Scientist: A tyrosine at the end of a helix, offering both an aromatic ring and a patch of backbone, marks this site on a bacterial DUF3387 domain-containing protein. Facing it is a 63-residue minibinder with two helices.

The target is: MARDIRESHRRGEEEGLSQEEIAFYDALAENESAVEIMRDESLRVIAHELLNSLKKNVTVDWSKRESARARMRVLVKKILRKYGYPPDMQDAAVQAVLRQAEELSAQWAS

The starting binder, our first working design, is: SNERHEREDREIERRNEEVLREFFVKLRERGRSEEEAREIVEAQRELLQKLLEMRREQRRAAQ

Predicted starting complex, target first:
Amino acid sequence: MARDIRESHRRGEEEGLSQEEIAFYDALAENESAVEIMRDESLRVIAHELLNSLKKNVTVDWSKRESARARMRVLVKKILRKYGYPPDMQDAAVQAVLRQAEELSAQWAS
Amino acid sequence: SNERHEREDREIERRNEEVLREFFVKLRERGRSEEEAREIVEAQRELLQKLLEMRREQRRAAQ
Repeated sequence: MARDIRESHRRGEEEGLSQEEIAFYDALAENESAVEIMRDESLRVIAHELLNSLKKNVTVDWSKRESARARMRVLVKKILRKYGYPPDMQDAAVQAVLRQAEELSAQWAS
Repeated sequence: SNERHEREDREIERRNEEVLREFFVKLRERGRSEEEAREIVEAQRELLQKLLEMRREQRRAAQ
């Protein structure tokens, strides 16, 4: 049995988050206080939106160019604010999300 | 059958509404005004509904 889906709702059906969405979920969940405030379903929603929005907006080497990195930072912060991620934790979460986006986007831009 | 999948979808919708109601309470506990909390919850409801629609589409494509 593959075991692996960590889920909040256990059951159910599936599927849940892709591996890329899980990476963003994990970045959002690094702060235990944020997990205490946000339910797993909310974090999954935000992770999904982050993946879709970032995939549409990355450019080659975005993480090495200040203007591109700044735009991505603004985009991520807007998403976190829109969906109610705790304001006092947003800056740390933005950095964690950008770290994940940098690693994942090498696969997107090829 | 489609009836089983429809029951599953209604269950997901019910759980989503429960999650949103609990989130509203937590936002208010953390100091958001009623108006701000409602706006945030509405944004999340829209995205949860979008994810449910995508799940329906993936299910059809898998058959």

Colleague: That tyrosine is the target's Y83. Nothing here comes from an assay; every structure and every effect on binding is a model's prediction.

Scientist: Is F23H, on the binder's first helix, an upgrade?

Colleague: No, a predicted downgrade. F23 rests against target loop residues M38 and G84, and with histidine the binder has no reliable placement. The smaller, more polar ring probably covers that patch less well.

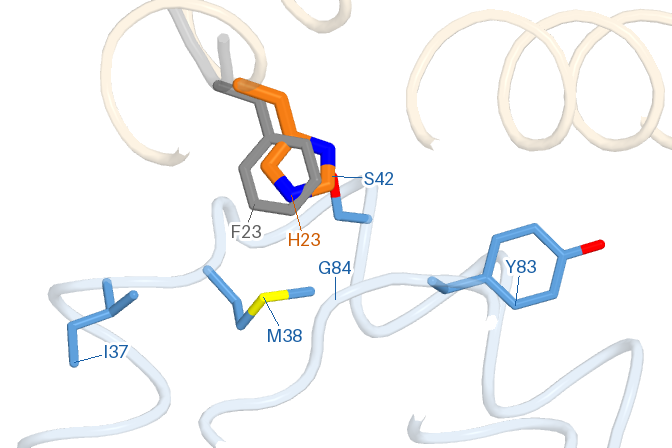
F23H near target M38 and G84, with the old side chain gray, the new one orange and target residues blue. These views use one predicted model apiece and draw its polar contacts as dashes; the discussion ignores those that don't recur across predictions.

Scientist: Does I40R, on the second helix, improve complementarity?

Colleague: No, predicted binding worsens. I40 lies against target Y83 and G84, and the arginine variant's pose is uncertain. A long, charged side chain may be a poor substitute for compact hydrocarbon there.

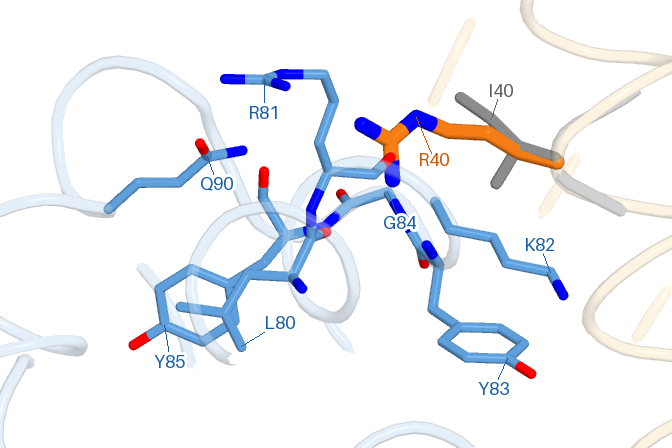
I40R overlaid on the earlier pose, near target Y83 and G84.

Scientist: Where does Q44W fall: stronger binder, weaker binder or no change?

Colleague: Weaker, as modelled. From the second helix, Q44 nestles against target S42 and Y83, hydrogen bonding to the serine and to the tyrosine's backbone. Tryptophan gives no dependable pose, plausibly because its bulky ring cannot reproduce the amide's bonds.

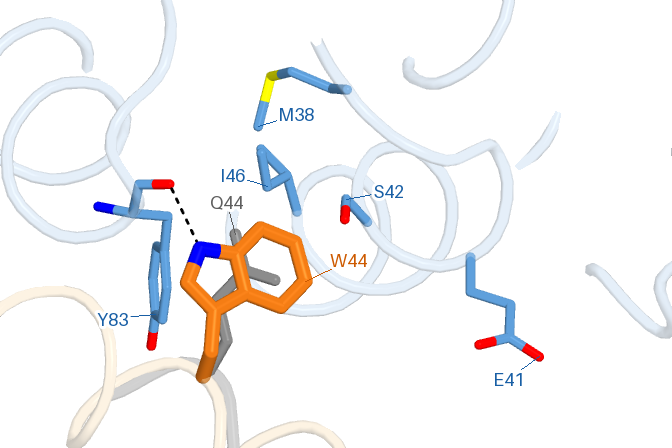
Q44W with target M38, S42 and Y83.

Scientist: Is L47F tighter or looser than the working design?

Colleague: Looser, by prediction. L47, a turn further along, touches target V45, E49 and Y83. The variant's contacts are unresolved, but a rigid ring may fit badly among those side chains.

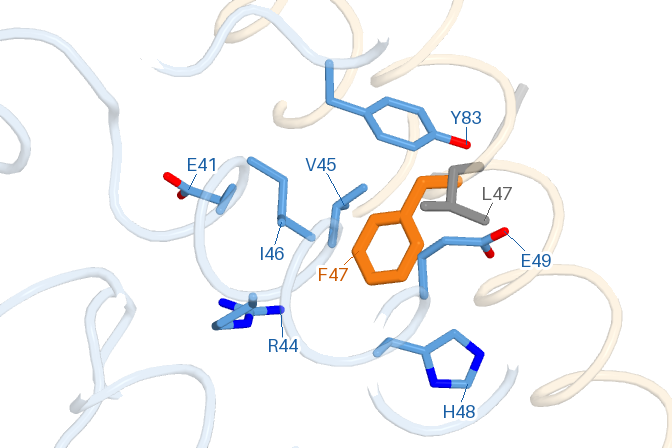
L47F overlaid on the earlier pose, near target V45, E49 and Y83.

Scientist: Does binding drop with Q44Y?

Colleague: Yes, it is predicted to drop, and no convincing arrangement replaces glutamine's bonds to target S42 and Y83. Tyrosine can hydrogen bond too, but its hydroxyl sits beyond a ring, probably too far out for the same partners.

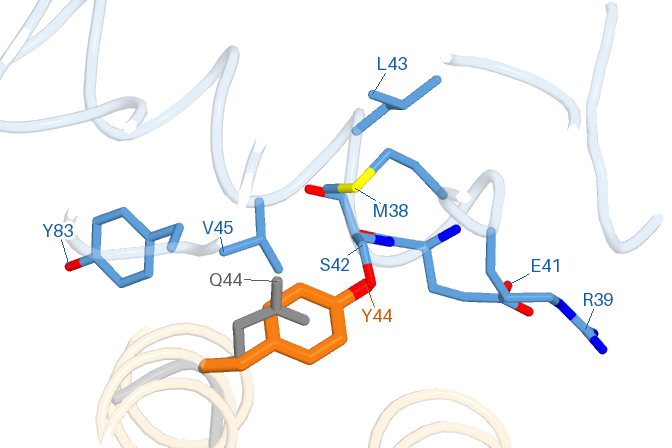
Q44Y overlaid on the earlier pose, near target S42, V45 and Y83.

Scientist: Is E22S+L27P an upgrade?

Colleague: No, more of a sidegrade in the model. On the first helix, E22's salt bridge to target R39 goes, as does L27's faint contact with target G84. Meanwhile the binder's loop residue R32 gains a hydrogen bond to the G84 backbone, which may compensate. Proline usually strains a helix, but the mutations' effects cannot be separated here. Neither is kept.

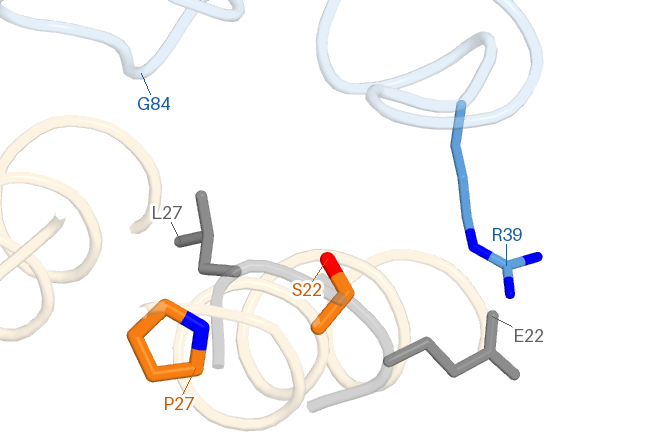
E22S+L27P with target R39 and G84.

Scientist: Does F23E improve the fit at the interface?

Colleague: No, computed binding worsens. The ring that meets target M38 and G84 is gone, and the pose becomes doubtful. Putting a carboxylate there would likely mean stripping its water for little return.

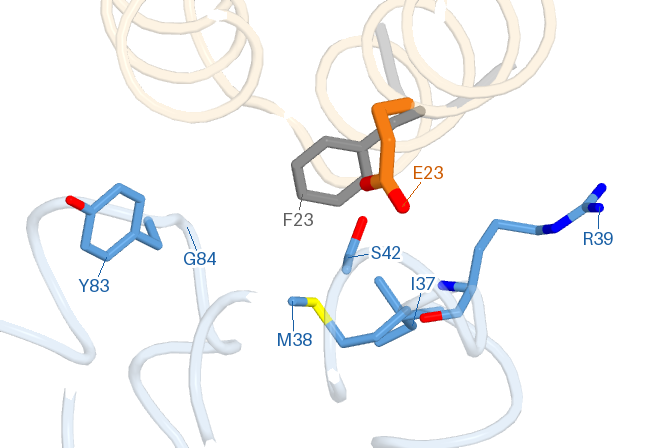
F23E overlaid on the earlier pose, near target M38 and G84.

Scientist: Is L47V stronger, weaker or unchanged?

Colleague: A weaker binder, the model says, with no clear placement. Valine may be too short to match leucine's reach to target V45, E49 and Y83, and its branching near the backbone is less suited to a helix.

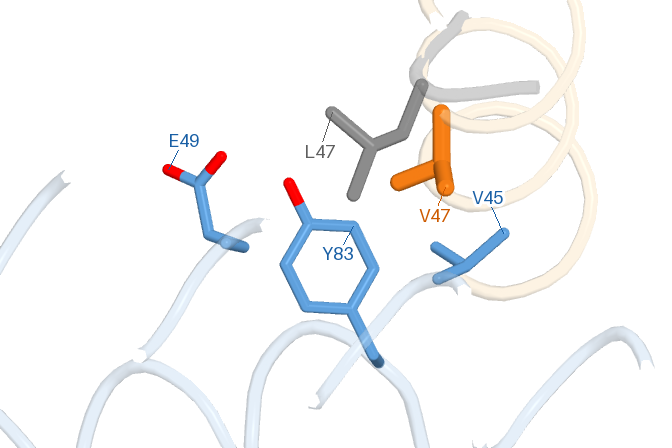
L47V overlaid on the earlier pose, near target V45, E49 and Y83.

Scientist: Does R15T make a tighter or a looser binder?

Colleague: Looser, as predicted. R15, on the first helix, forms a salt bridge with target E41 while sitting near the like charge of target R39. Threonine leaves the pose unsettled, which suggests the bridge is worth more than the repulsion costs.

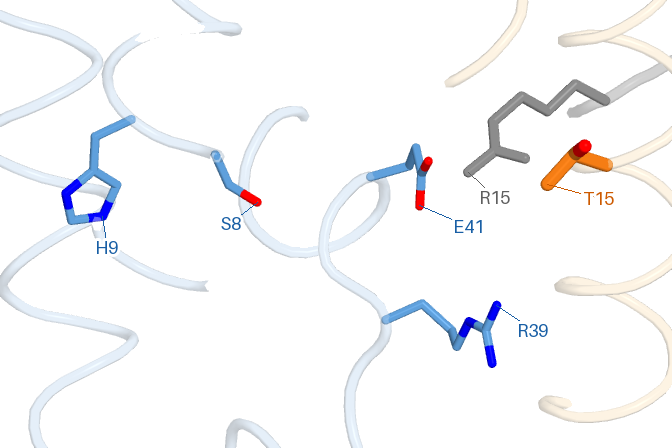
R15T with target R39 and E41.

Scientist: With L51M, does binding drop?

Colleague: No, predicted binding climbs, and L51M enters the working design. On the second helix, methionine meets target V45 and H48 just as leucine does. Elsewhere, binder R15 is no longer close to target R39. The unchanged partners explain little, though a flexible chain may settle against them better.

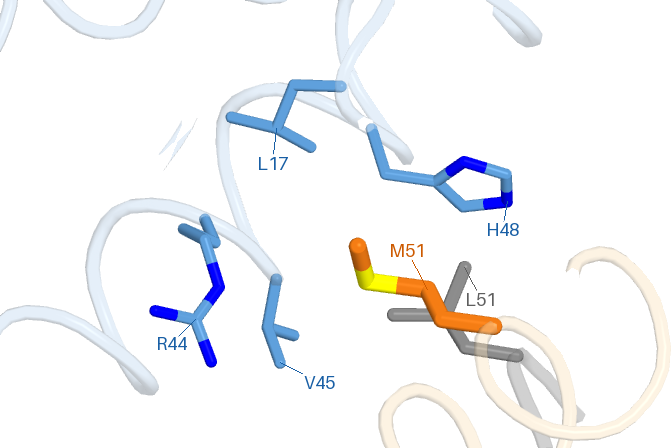
L51M with target R44, V45 and H48.

Scientist: On that background, is Q44L an upgrade?

Colleague: No, a large predicted downgrade, with no trustworthy pose. Leucine is near glutamine's size but cannot make its hydrogen bonds to target S42 and Y83. Taken with the aromatic variants, this suggests the position needs polarity as well as a slim shape.

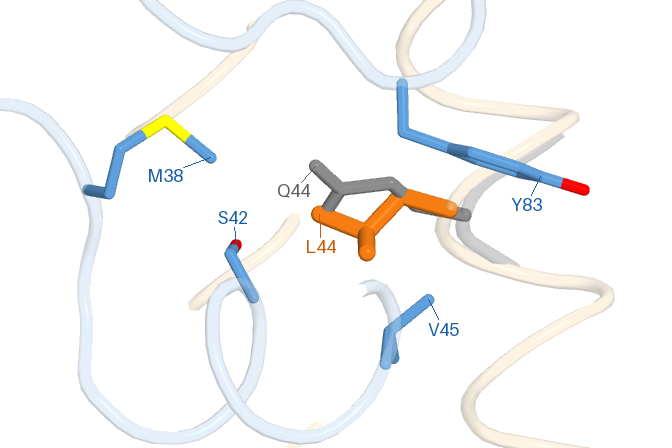
Q44L overlaid on the earlier pose, near target S42, V45 and Y83.

Scientist: Does K26L make the surfaces more complementary?

Colleague: No, modelled binding worsens sharply. K26 reaches from the first helix to hydrogen bond with the backbone of target E36, despite the nearby positive charge of target R39. Leucine's side chain cannot supply that bond, which may be why the variant has no settled position.

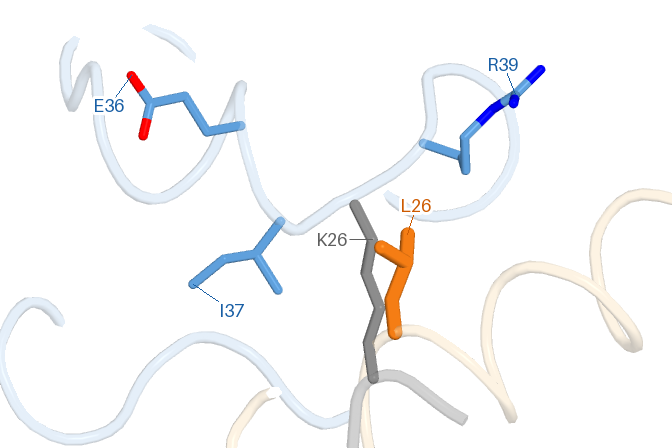
K26L with target E36, I37 and R39.

Scientist: How would you sort R32Y+M54E: stronger, weaker or no change?

Colleague: Much weaker, by prediction. In the working design, R32 grazes target G84 and P87 from the binder's loop, while M54 on the second helix leans on target H48. The variant cannot be placed reliably, and neither mutation can be blamed alone.

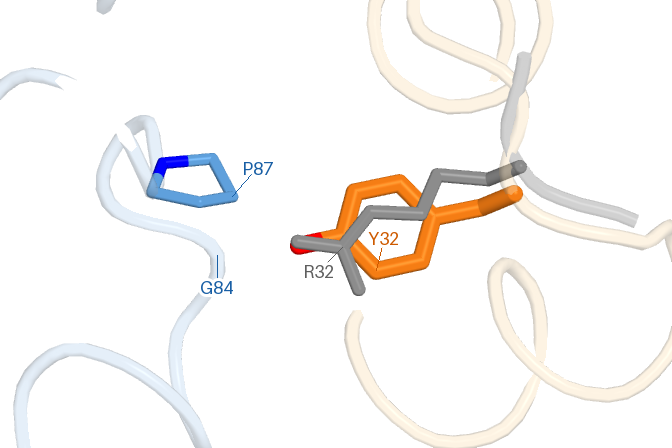
R32Y with target G84 and P87.

Scientist: Against the working design, is L47M+M54E tighter or looser?

Colleague: Far tighter in the prediction, and both mutations are carried forward. M47 keeps leucine's contacts with target V45, E49 and Y83, perhaps with a reach that valine lacks and a flexibility that phenylalanine lacks. E54 replaces simple packing against target H48 with a hydrogen bond. The credit belongs to the pair, and since M54E also appears in the much weaker R32Y+M54E, its own effect remains open.

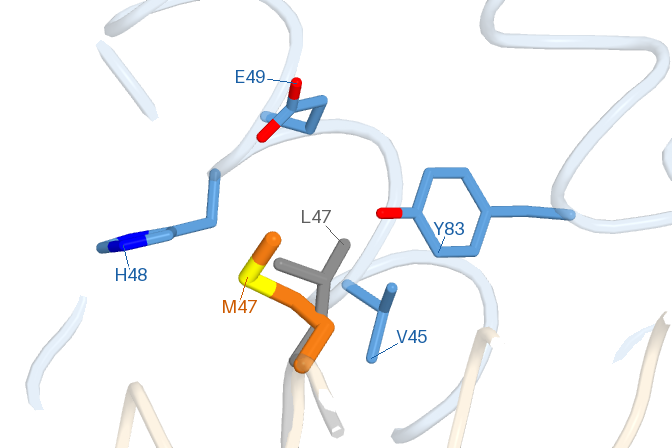
L47M with target V45, H48, E49 and Y83.

Scientist: Does binding fall with L48M?

Colleague: No, it is expected to rise, so the working design takes L48M too. Leucine on this turn of the second helix touches target V45, while methionine also reaches target E41. Binder Q44 adds a hydrogen bond to the backbone of target S42 and a contact with V45, suggesting that this stretch seats more closely.

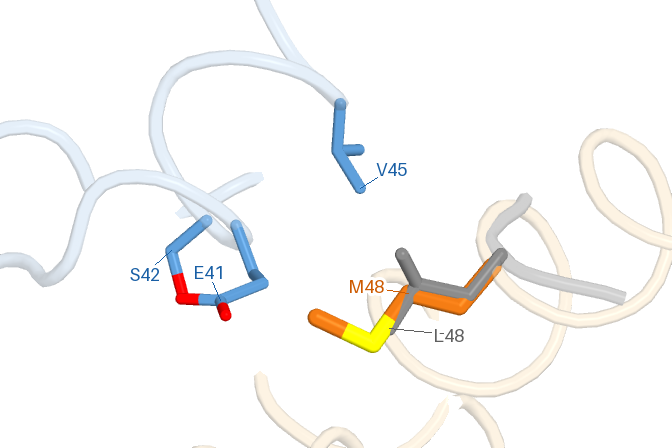
L48M with target E41, S42 and V45.

Scientist: Would F23N count as an upgrade?

Colleague: No, a computed downgrade. Asparagine gives up the ring's contacts with target M38 and G84 and hydrogen bonds to target S42, while binder Q44 loses its hold on that serine. The new bond seems to come at a neighbour's expense.

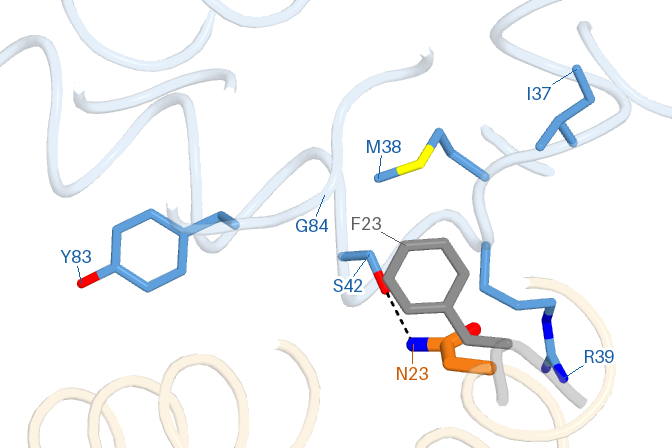
F23N with target M38, S42 and G84.

Scientist: Does F23Y improve complementarity?

Colleague: No, predicted binding worsens. Tyrosine stays against target M38 and hydrogen bonds to the backbone of target Y83 and G84. However, binder Q44 loses its bond to the target's S42 backbone and its contact with V45, and binder K26 comes near the like charge of target R39. Making room for the hydroxyl may cost more than its bonds return.

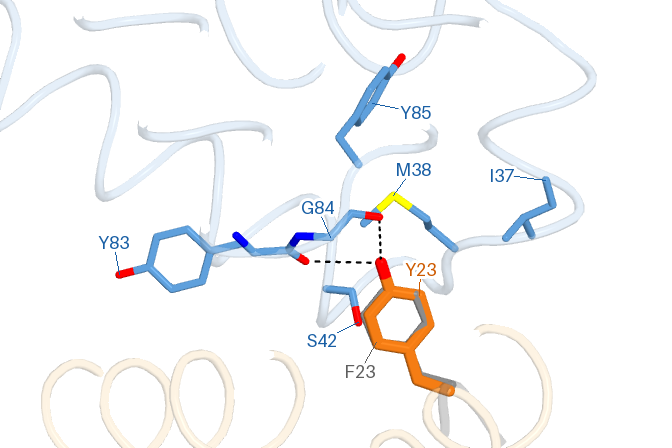
F23Y with target M38, Y83 and G84.

Scientist: Which is it for A43V: stronger, weaker or no change?

Colleague: No predicted change, so alanine stays. Either side chain touches target K82 and Y83 from the second helix. With valine, binder I40 loses contact with Y83 and binder Q44 loses a hydrogen bond to target S42, but binder R15 is clear of target R39. Those shifts may roughly cancel.

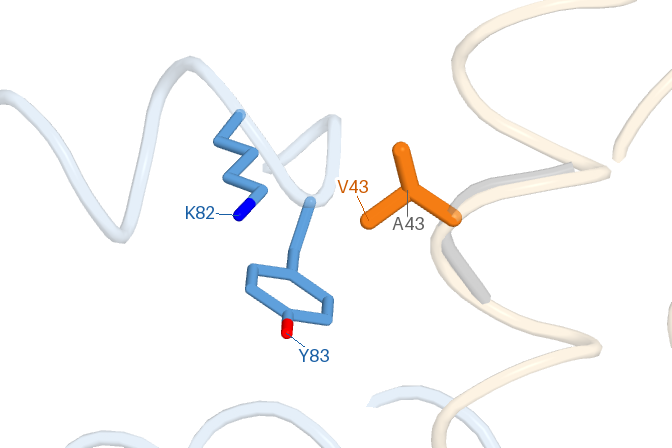
A43V with target K82 and Y83.

Scientist: Which design ranks best overall?

Colleague: The one carrying L47M+L48M+L51M+M54E, which has a confidently modelled interface and is predicted to bind far better than the start.

Its sequence is: SNERHEREDREIERRNEEVLREFFVKLRERGRSEEEAREIVEAQREMMQKMLEERREQRRAAQ

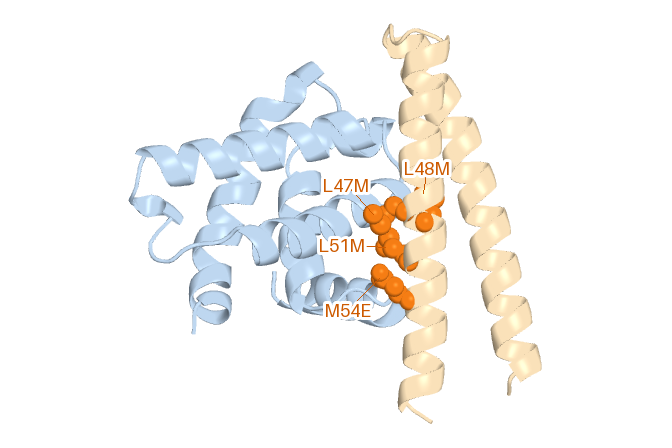
The final complex, with the target pale blue, the binder pale orange and side chains that differ from the start as orange spheres.

Scientist: What does this target want from a binder?

Colleague: The predictions favor a polar anchor surrounded by nonpolar packing. Binder Q44 is the anchor, bonding to target S42 and the Y83 backbone. Around it, F23 covers target M38 and G84, I40 meets target Y83 and G84, and position 43 accepts alanine or valine. Flexible methionines at binder positions 47, 48 and 51 gather around target V45.

At the edges, they favor binder R15 pairing with target E41, and E54, in company with M47, bonding to target H48. Lysine also fares much better than leucine at binder position 26, although it shows no steady contact in the final complex.

They disfavor aromatic rings or leucine at 44, polar replacements at 23 (even tyrosine), arginine at 40, and phenylalanine or valine at 47. A new hydrogen bond looks like a poor trade when it loosens Q44's hold on the target.